# A nanobody against a Streptacidiphilus monooxygenase family protein

Target, an antibiotic biosynthesis monooxygenase family protein from Streptacidiphilus, or possibly one domain of it: MTAVDSAADAGLVRVLLRMEVRPGTEADFEQTWLEIGRRIAEQPANLGQQLVRSTTDPHVYFVVTDWADETSFRTFELSAPHQENRAALNRFRVAGEMTVTRLVHRLEVAS

Starting binder, a nanobody of 123 residues: QVQLVESGGGLAKPGGSLRLSCVATGTTGSLGIAGWYRQAPGKDRELVAEIFPNGIANYADSVKGRFTISRDDAKNAVYLQMSDLKSEDTAVYYCNIELTSEVNQIRKFEPYWGQGTRVTVSS

Predicted structure:
Amino acid sequence: MTAVDSAADAGLVRVLLRMEVRPGTEADFEQTWLEIGRRIAEQPANLGQQLVRSTTDPHVYFVVTDWADETSFRTFELSAPHQENRAALNRFRVAGEMTVTRLVHRLEVAS
Amino acid sequence: QVQLVESGGGLAKPGGSLRLSCVATGTTGSLGIAGWYRQAPGKDRELVAEIFPNGIANYADSVKGRFTISRDDAKNAVYLQMSDLKSEDTAVYYCNIELTSEVNQIRKFEPYWGQGTRVTVSS
């Protein structure tokens, strides 16, 4: 096992954020999220971001962000620029739930 | 059941002061991002001031230097000290607060809006 087999990979932090978005604002939300995400991607510790939409509730989205470690995520989370990011997205959010997780295993399907 | 109790509005003369209060009750959650918005007749609702858990505050350009937002996390309260009031500040002011709670190790963020507090500035 060569791809995900070290303590460094096991330190990867995945933040899972569920957002309920105010009906009728979905397109504006997606555009705003993308603009913010491009700025967040400039953080050296950010390893990737995804915005996905529920197939059963079109007002529900999930934000998946990957970070090198929990300390880096927590430092970014509390930073002034990120508080501005949260404020910009808060106007779309009816409700949200966030869970911080750590990567344990990743299995990839060979094509 | 969460309720936002707004107070402190009313009538003021130009150059006067008012202090708005907004307290979240009916919750065991904690204050996240909190702020004040206002809506004048015939205009869209606009952000006046907001304050973050780390204490950083942002203000609309039109109120910078005249208004101060503050928070009391122990009371789940946010306050807006309005000084040097102008006729342009006449509006209905709405408290907006995010409550953060943890249920089964999931952190939830829920925004709530107050019903509005009228502020009238006239000579």

The site combines a helical stretch of the target (Q83, E84, R86, A87, N90, R91) with a strand running from V94 to T99. Target strand residues L17, M19 and E20 and loop residues R22 and R93 complete it. Numbering is sequential along each chain and follows no antibody scheme.

All structures and binding outcomes here are computational predictions, reasonable guesses from a model and not measured results. Each mutant is made from the incumbent, the best design so far, and compared with it. All mutations are in the binder.

## The CDR3 loop, with a position in CDR2

F109->S replaces an aromatic ring in CDR3 with a small polar group. The starting design has no reliable placement on the target, so the partners of its F109 are unknown. With F109->S applied, binding is presumably reduced. The mutant cannot be placed either, which leaves no contacts to explain the loss.

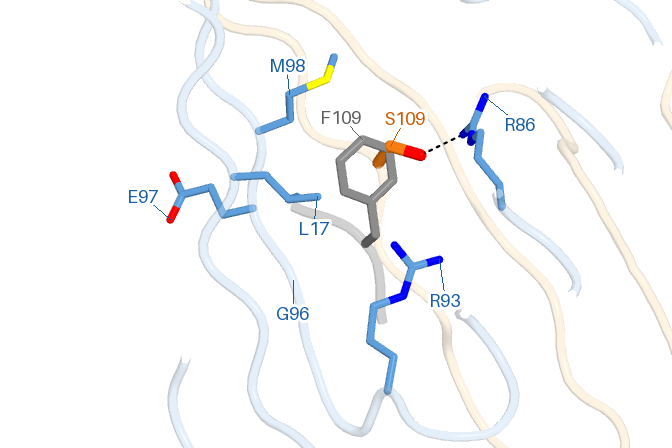
F109->S, with the old side chain in gray, the new one in orange, and target residues including L17, R93 and G96 in blue. Throughout, dashed lines are the polar contacts of just the one model drawn; the discussion ignores those that don't recur across predictions.

R107->V removes a positive charge from CDR3, again at a position with no assignable partners. The predicted binding verdict is steady, and the starting design stays. The pose remains uncertain, so this says only that the arginine seems dispensable in this background.

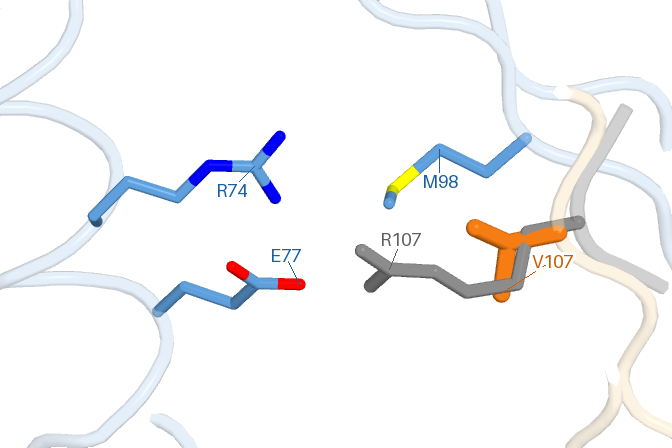
R107->V beside target R74, E77 and M98.

P53->G in CDR2 and F109->G in CDR3 strip the side chains from residues whose contacts are undefined. It would seem that the pair leaves predicted affinity lower. No dependable pose emerges. Glycine could loosen either loop, and the effects cannot be separated.

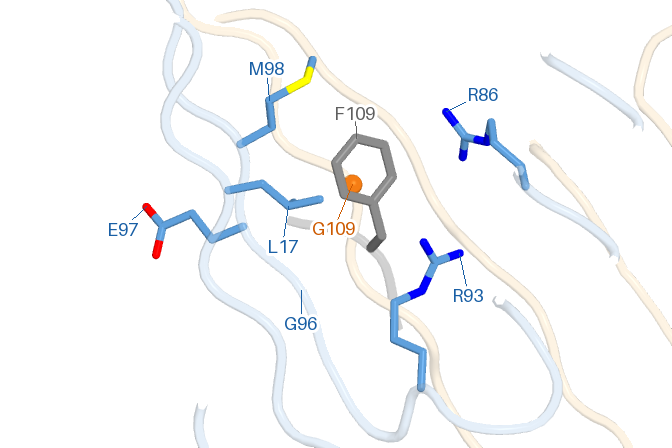
F109->G with target L17, R86, R93 and G96 to M98.

K108->R keeps a positive charge in CDR3 but exchanges an amine, whose partners are unknown, for a guanidinium group. This mutant is predicted to engage the target more strongly than the starting design, and becomes the incumbent. The binder now has a defined pose, in which its R108 lies against target E97 and forms a salt bridge with it. Since the charge is unchanged, the benefit probably comes from arginine's reach and its broader hydrogen-bonding head.

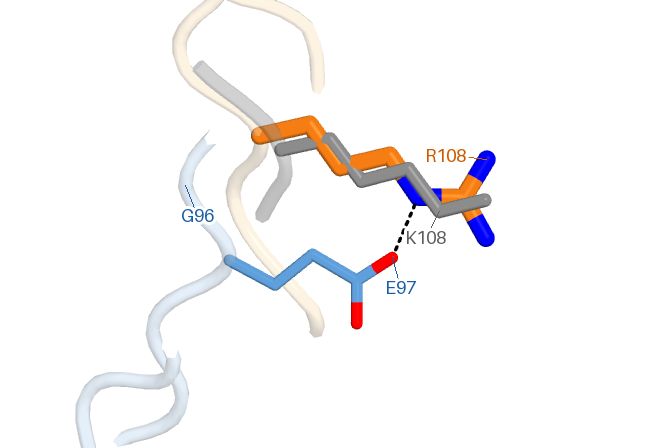
K108->R beside target G96 and E97.

## CDR2 and CDR3 around the helical face

P53->L comes with R107->D. Binder P53 only grazes target Q83. Binder R107 forms a salt bridge with target E77, sits near the like charge of target R74, and rests on target M98, with a hydrogen bond between their backbones. With both mutations applied, binding is presumably much reduced. The pose becomes uncertain. Aspartate might be repelled by target E77, though losing the CDR2 proline could also contribute.

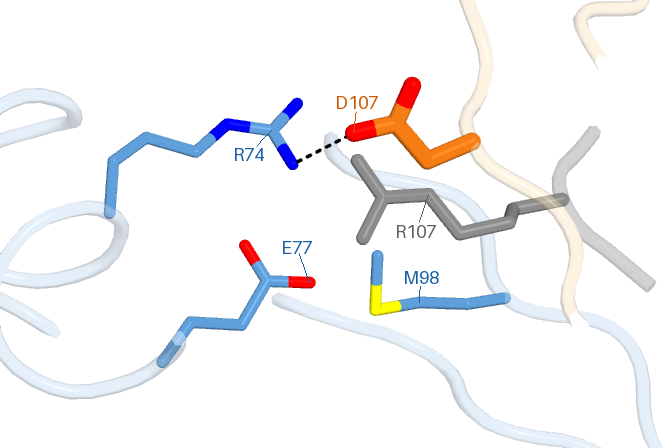
R107->D with target R74, E77 and M98.

N58->Y puts a large aromatic residue in CDR2, where the asparagine just brushes target E84. The computed verdict is that binding worsens. The mutant has no settled placement, so the cause is unclear. The ring may be awkward to accommodate beside the helix.

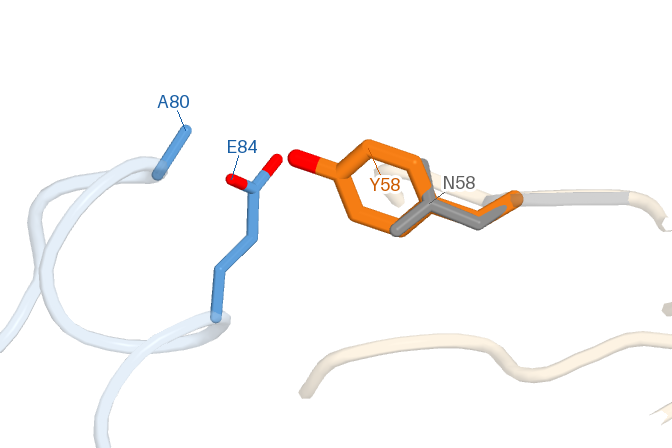
N58->Y laid onto the incumbent's pose, near target A80 and E84.

E50->Y in CDR2 and E98->V in CDR3 each replace an acid. Binder E50 forms a salt bridge with target R91, and binder E98 pairs with target R86 and R93. The model suggests that these mutations leave affinity far lower, and it no longer places the binder with confidence. This arginine-rich patch probably needs acidic partners, although neither mutation is tested alone.

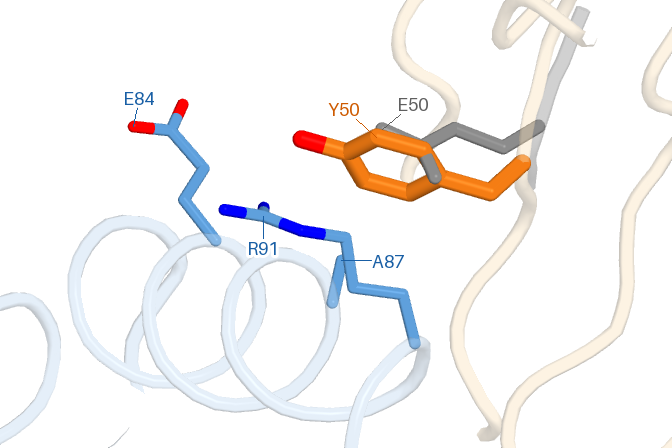
E50->Y with target E84, A87 and R91.

## CDR3 along the target strand

F109->V shrinks a side chain while keeping it hydrophobic. In the incumbent, F109 nestles against target R86, R93, G96 and M98, and its backbone hydrogen-bonds to that of G96. The mutant is expected to engage the target far less strongly than the incumbent. No trustworthy pose remains. As with serine and glycine, the likely problem is that valine cannot fill the space between helix and strand.

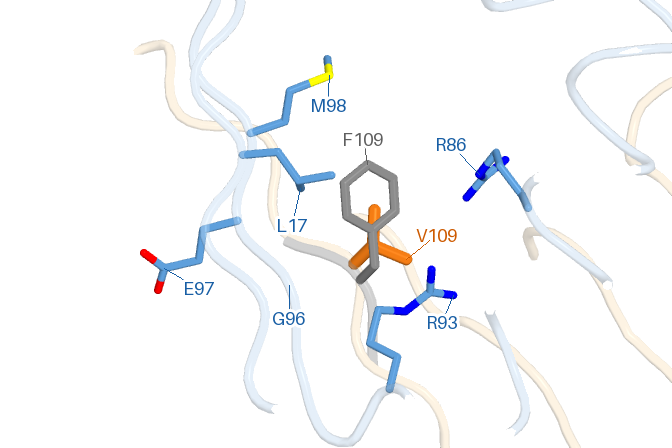
F109->V among target L17, R86, R93 and G96 to M98.

R107->F puts a neutral ring in place of the arginine that pairs with target E77, lies near target R74 and rests on target M98. With R107->F applied, binding is presumably greatly enhanced, and this mutant takes over as incumbent. Binder F107 keeps both the packing and the backbone hydrogen bond with target M98. A ring suits methionine's flexible, nonpolar side chain, and any repulsion from target R74 is gone. Valine brought no gain here, which hints that the ring matters, although that was in a background without a defined pose.

Other contacts shift too. Binder N58 gains a hydrogen bond to target E84, and binder E110 meets target A95. Binder E98 gains a hydrogen bond to target N90 but loses its bridge to target R93, while binder F109 leaves target M98.

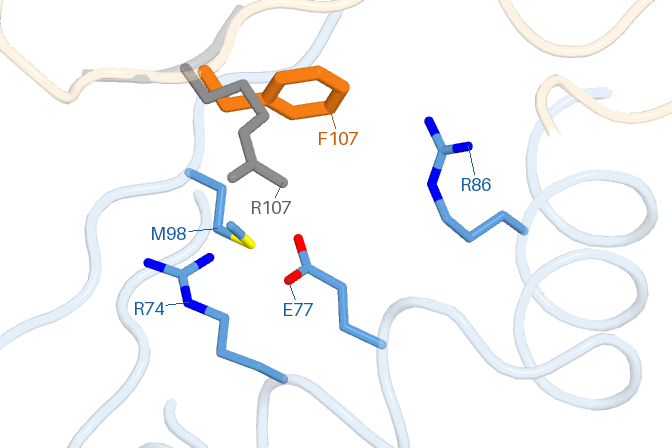
R107->F with target R74, E77, R86 and M98.

R108->D reverses the charge of the residue that leans on target E97 and pairs with it. The modelled binding verdict is much worse. The pose is no longer reliable, plausibly because an acid would now face another acid.

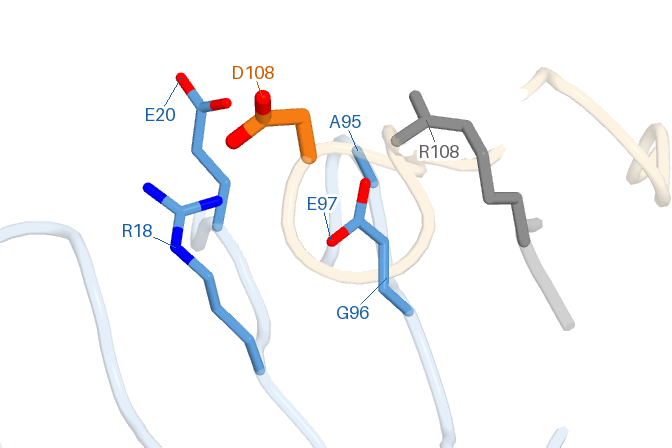
R108->D laid onto the incumbent's pose, with target R18, E20 and A95 to E97.

R108->F offers target E97 a flat, uncharged ring in place of the same salt-bridging arginine. It would seem that this leaves predicted affinity far lower. The binder again lacks a firm placement. Taken with lysine and aspartate, the result suggests that this position needs both the charge and the shape of arginine.

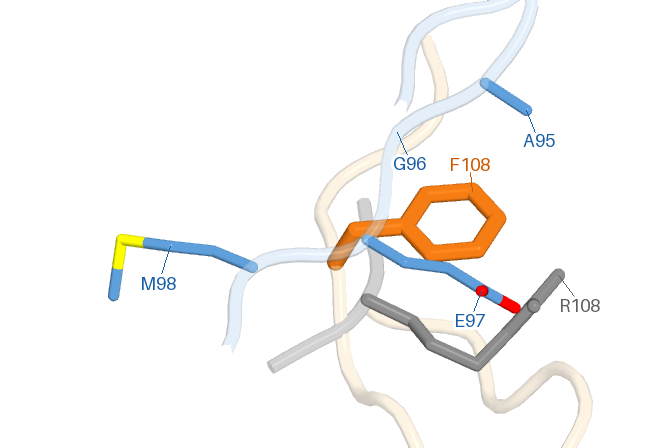
R108->F overlaid on the incumbent's pose, beside target A95 to M98.

## Contacts at target E84 and on the strand

N58->K and E110->R make the binder more positive. Its N58 hydrogen-bonds to target E84, and its E110 sits against target A95. The double mutant is predicted to engage the target more strongly than the incumbent, and both mutations are carried forward. Binder K58 lies along target E84 and forms a salt bridge with it, while binder R110 keeps the contact with target A95. The new charge pair is a plausible cause, but the gain can only be assigned to the mutations together.

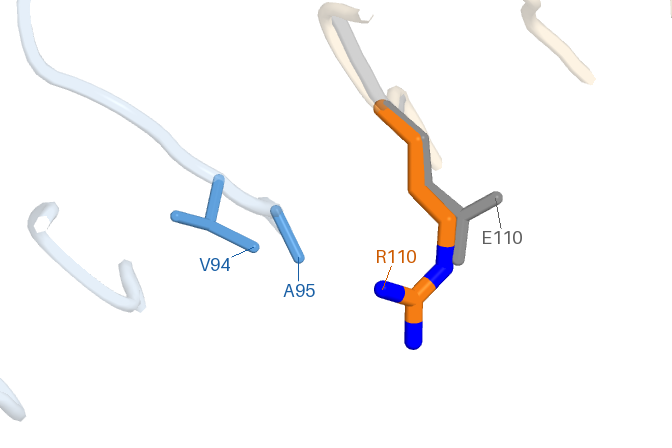
E110->R beside target V94 and A95.

K58->L and I106->K remove a lysine from CDR2 and add one to CDR3. Binder K58 pairs with target E84, whereas binder I106 only skims target E97, M98 and T99. With these applied, binding is presumably reduced. Binder L58 still touches target E84 but cannot pair with its charge, and binder K106 gains packing and a salt bridge with target E97. That bridge may be poor compensation, since target E97 already has binder R108 as a partner.

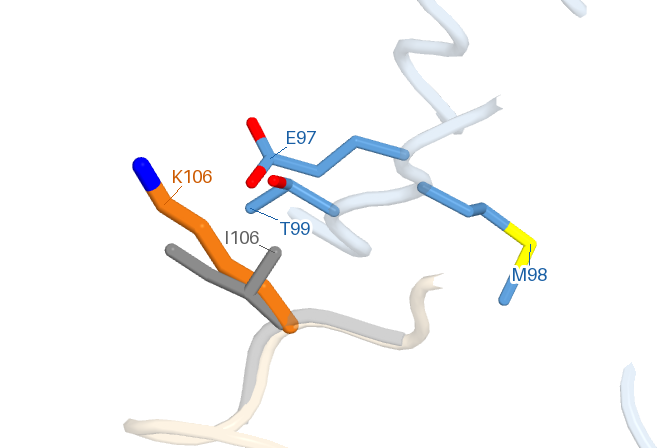
I106->K with target E97, M98 and T99.

I106->S alone puts a small hydroxyl side chain at that lightly touching position. The predicted verdict on binding is steady, and the incumbent keeps its isoleucine. Binder S106 contacts target E97 and hydrogen-bonds to target T99. The added bond brings no clear benefit, perhaps because it merely replaces one with water.

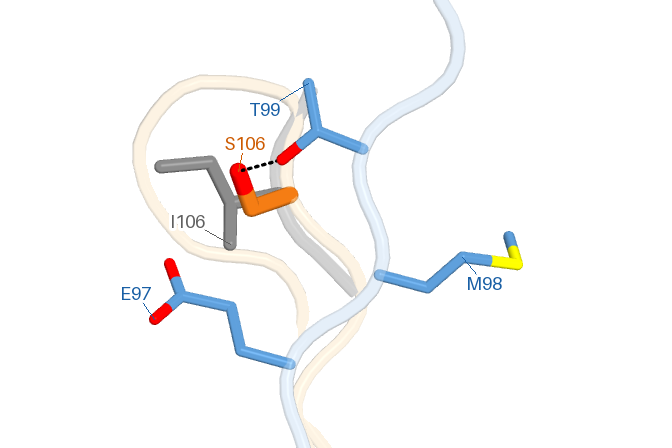
I106->S alongside target E97, M98 and T99.

## Packing against the helix and the start of the strand

F109->L trades the ring for a large aliphatic side chain. Binder F109 now rests against target L17, R93 and G96, with its backbone bond to G96 intact. The model suggests that leucine leaves affinity far lower. The pose loses its definition. Serine, glycine, valine and leucine all fall short, so the size and flatness of phenylalanine probably count for more than hydrophobicity alone.

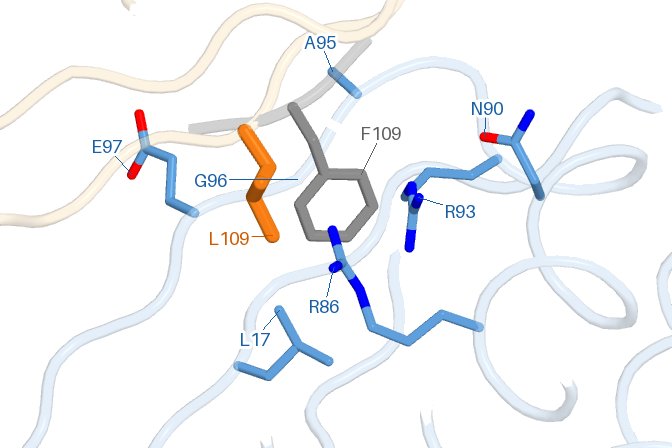
F109->L among target residues including L17, R86, R93 and G96.

F52->V in CDR2 comes with N96->A in CDR3. Binder F52 covers target Q83 and E84, and binder N96 makes only glancing contact with target N90. This mutant is expected to engage the target far less strongly than the incumbent. Its V52 reaches only target Q83, and its A96 has no consistent partner. Also lost are the contacts of binder framework residue Y37 with target R91 and binder R110 with target A95, and the bridge from binder K58 to target E84. The ring may help seat the whole binder on the helix, though the alanine could share the blame.

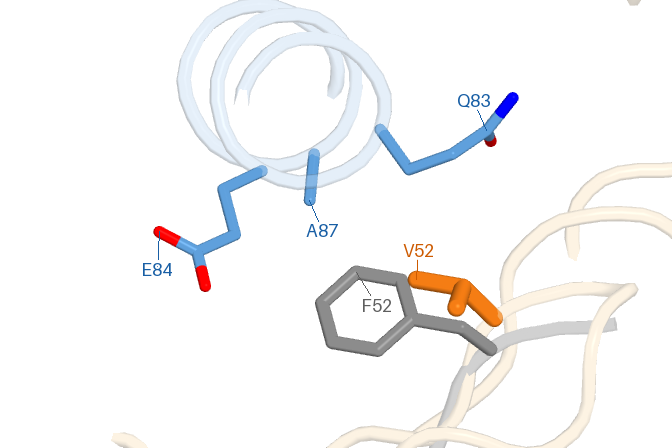
F52->V with target Q83, E84 and A87.

P111->I replaces a CDR3 proline that lies against target N90, R93 and V94. With P111->I applied, binding is presumably enhanced, making this the incumbent. Binder I111 retains those contacts and adds a backbone hydrogen bond with target V94. Proline has no amide hydrogen to donate, so replacing it probably lets CDR3 pair further along the target strand.

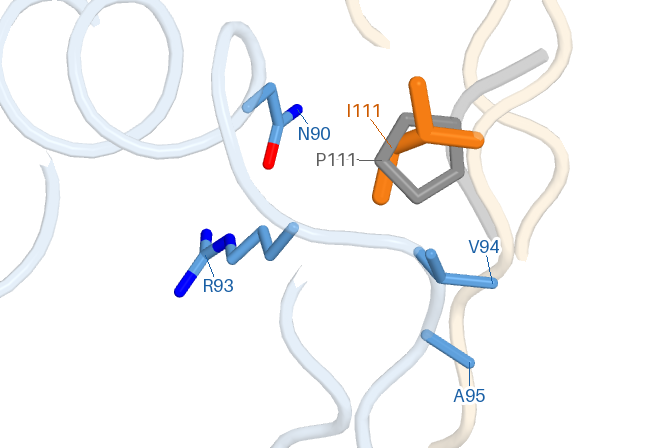
P111->I with target N90, R93, V94 and A95.

I111->E brings an acid to the same spot, where the isoleucine touches target N90, R93 and V94. The computed binding verdict is much worse. Binder E111 keeps the packing and backbone bond with target V94 and forms a salt bridge with target R22. Further bridges join binder E98 to target R93 and binder R110 to target E20. However, E111 no longer rests on target N90 or R93, binder I33 in CDR1 leaves target A87, and binder F52 leaves target Q83 and E84. The new charge pairs apparently cannot repay the packing lost along the helix.

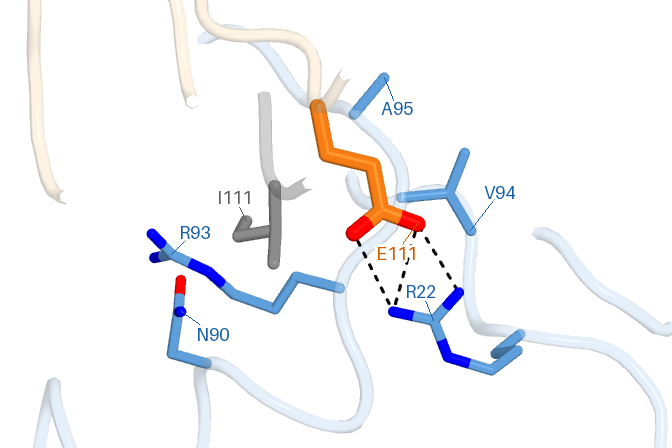
I111->E with target R22, N90 and R93 to A95.

## The whole interface

The best design is the incumbent reached with P111->I. It carries N58->K, R107->F, K108->R, E110->R and P111->I, has a confidently modelled interface, and is predicted to bind far better than the start.

Its sequence: QVQLVESGGGLAKPGGSLRLSCVATGTTGSLGIAGWYRQAPGKDRELVAEIFPNGIAKYADSVKGRFTISRDDAKNAVYLQMSDLKSEDTAVYYCNIELTSEVNQIFRFRIYWGQGTRVTVSS

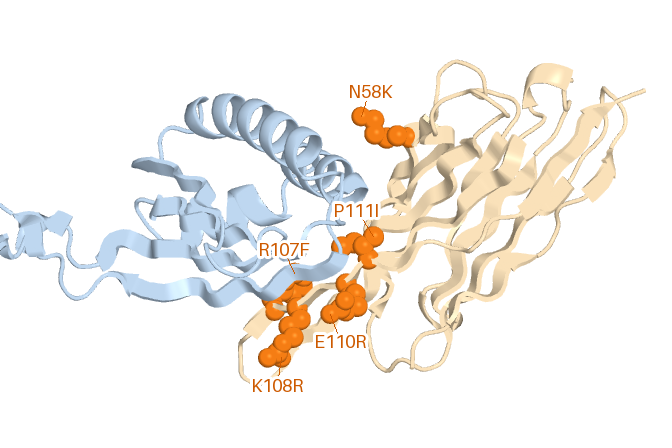
The whole final complex, with the target in pale blue, the binder in pale orange, and side chains that differ from the start as orange spheres.

The predictions favor a CDR3 that runs along the target strand, with backbone hydrogen bonds from binder positions 107, 109 and 111 to target M98, G96 and V94. The preferred side chains are phenylalanine at 107 against target M98, arginine at 108 for target E97, and phenylalanine at 109 against target L17 and R93. Position 111 does best with a nonpolar residue that has a free backbone amide, such as isoleucine. Position 106 is more forgiving and accepts serine.

On the helix, the favored design keeps I33 against target R86 and A87, Y37 against target R91, and F52 across target Q83, E84 and A87. Its charges complement the surface, with binder E98 meeting target R86 and binder K58 meeting target E84. The gain with K58 is seen only together with binder R110, which lies on target V94 and A95.

The predictions argue against shrinking binder F109, replacing R108, or placing tyrosine at 58 or glutamate at 111. They also disfavor the paired changes that remove binder E50 and E98, trim F52 and N96, or put leucine at 53 with aspartate at 107. Extra salt bridges are not expected to help when they come at the cost of close packing on the helix.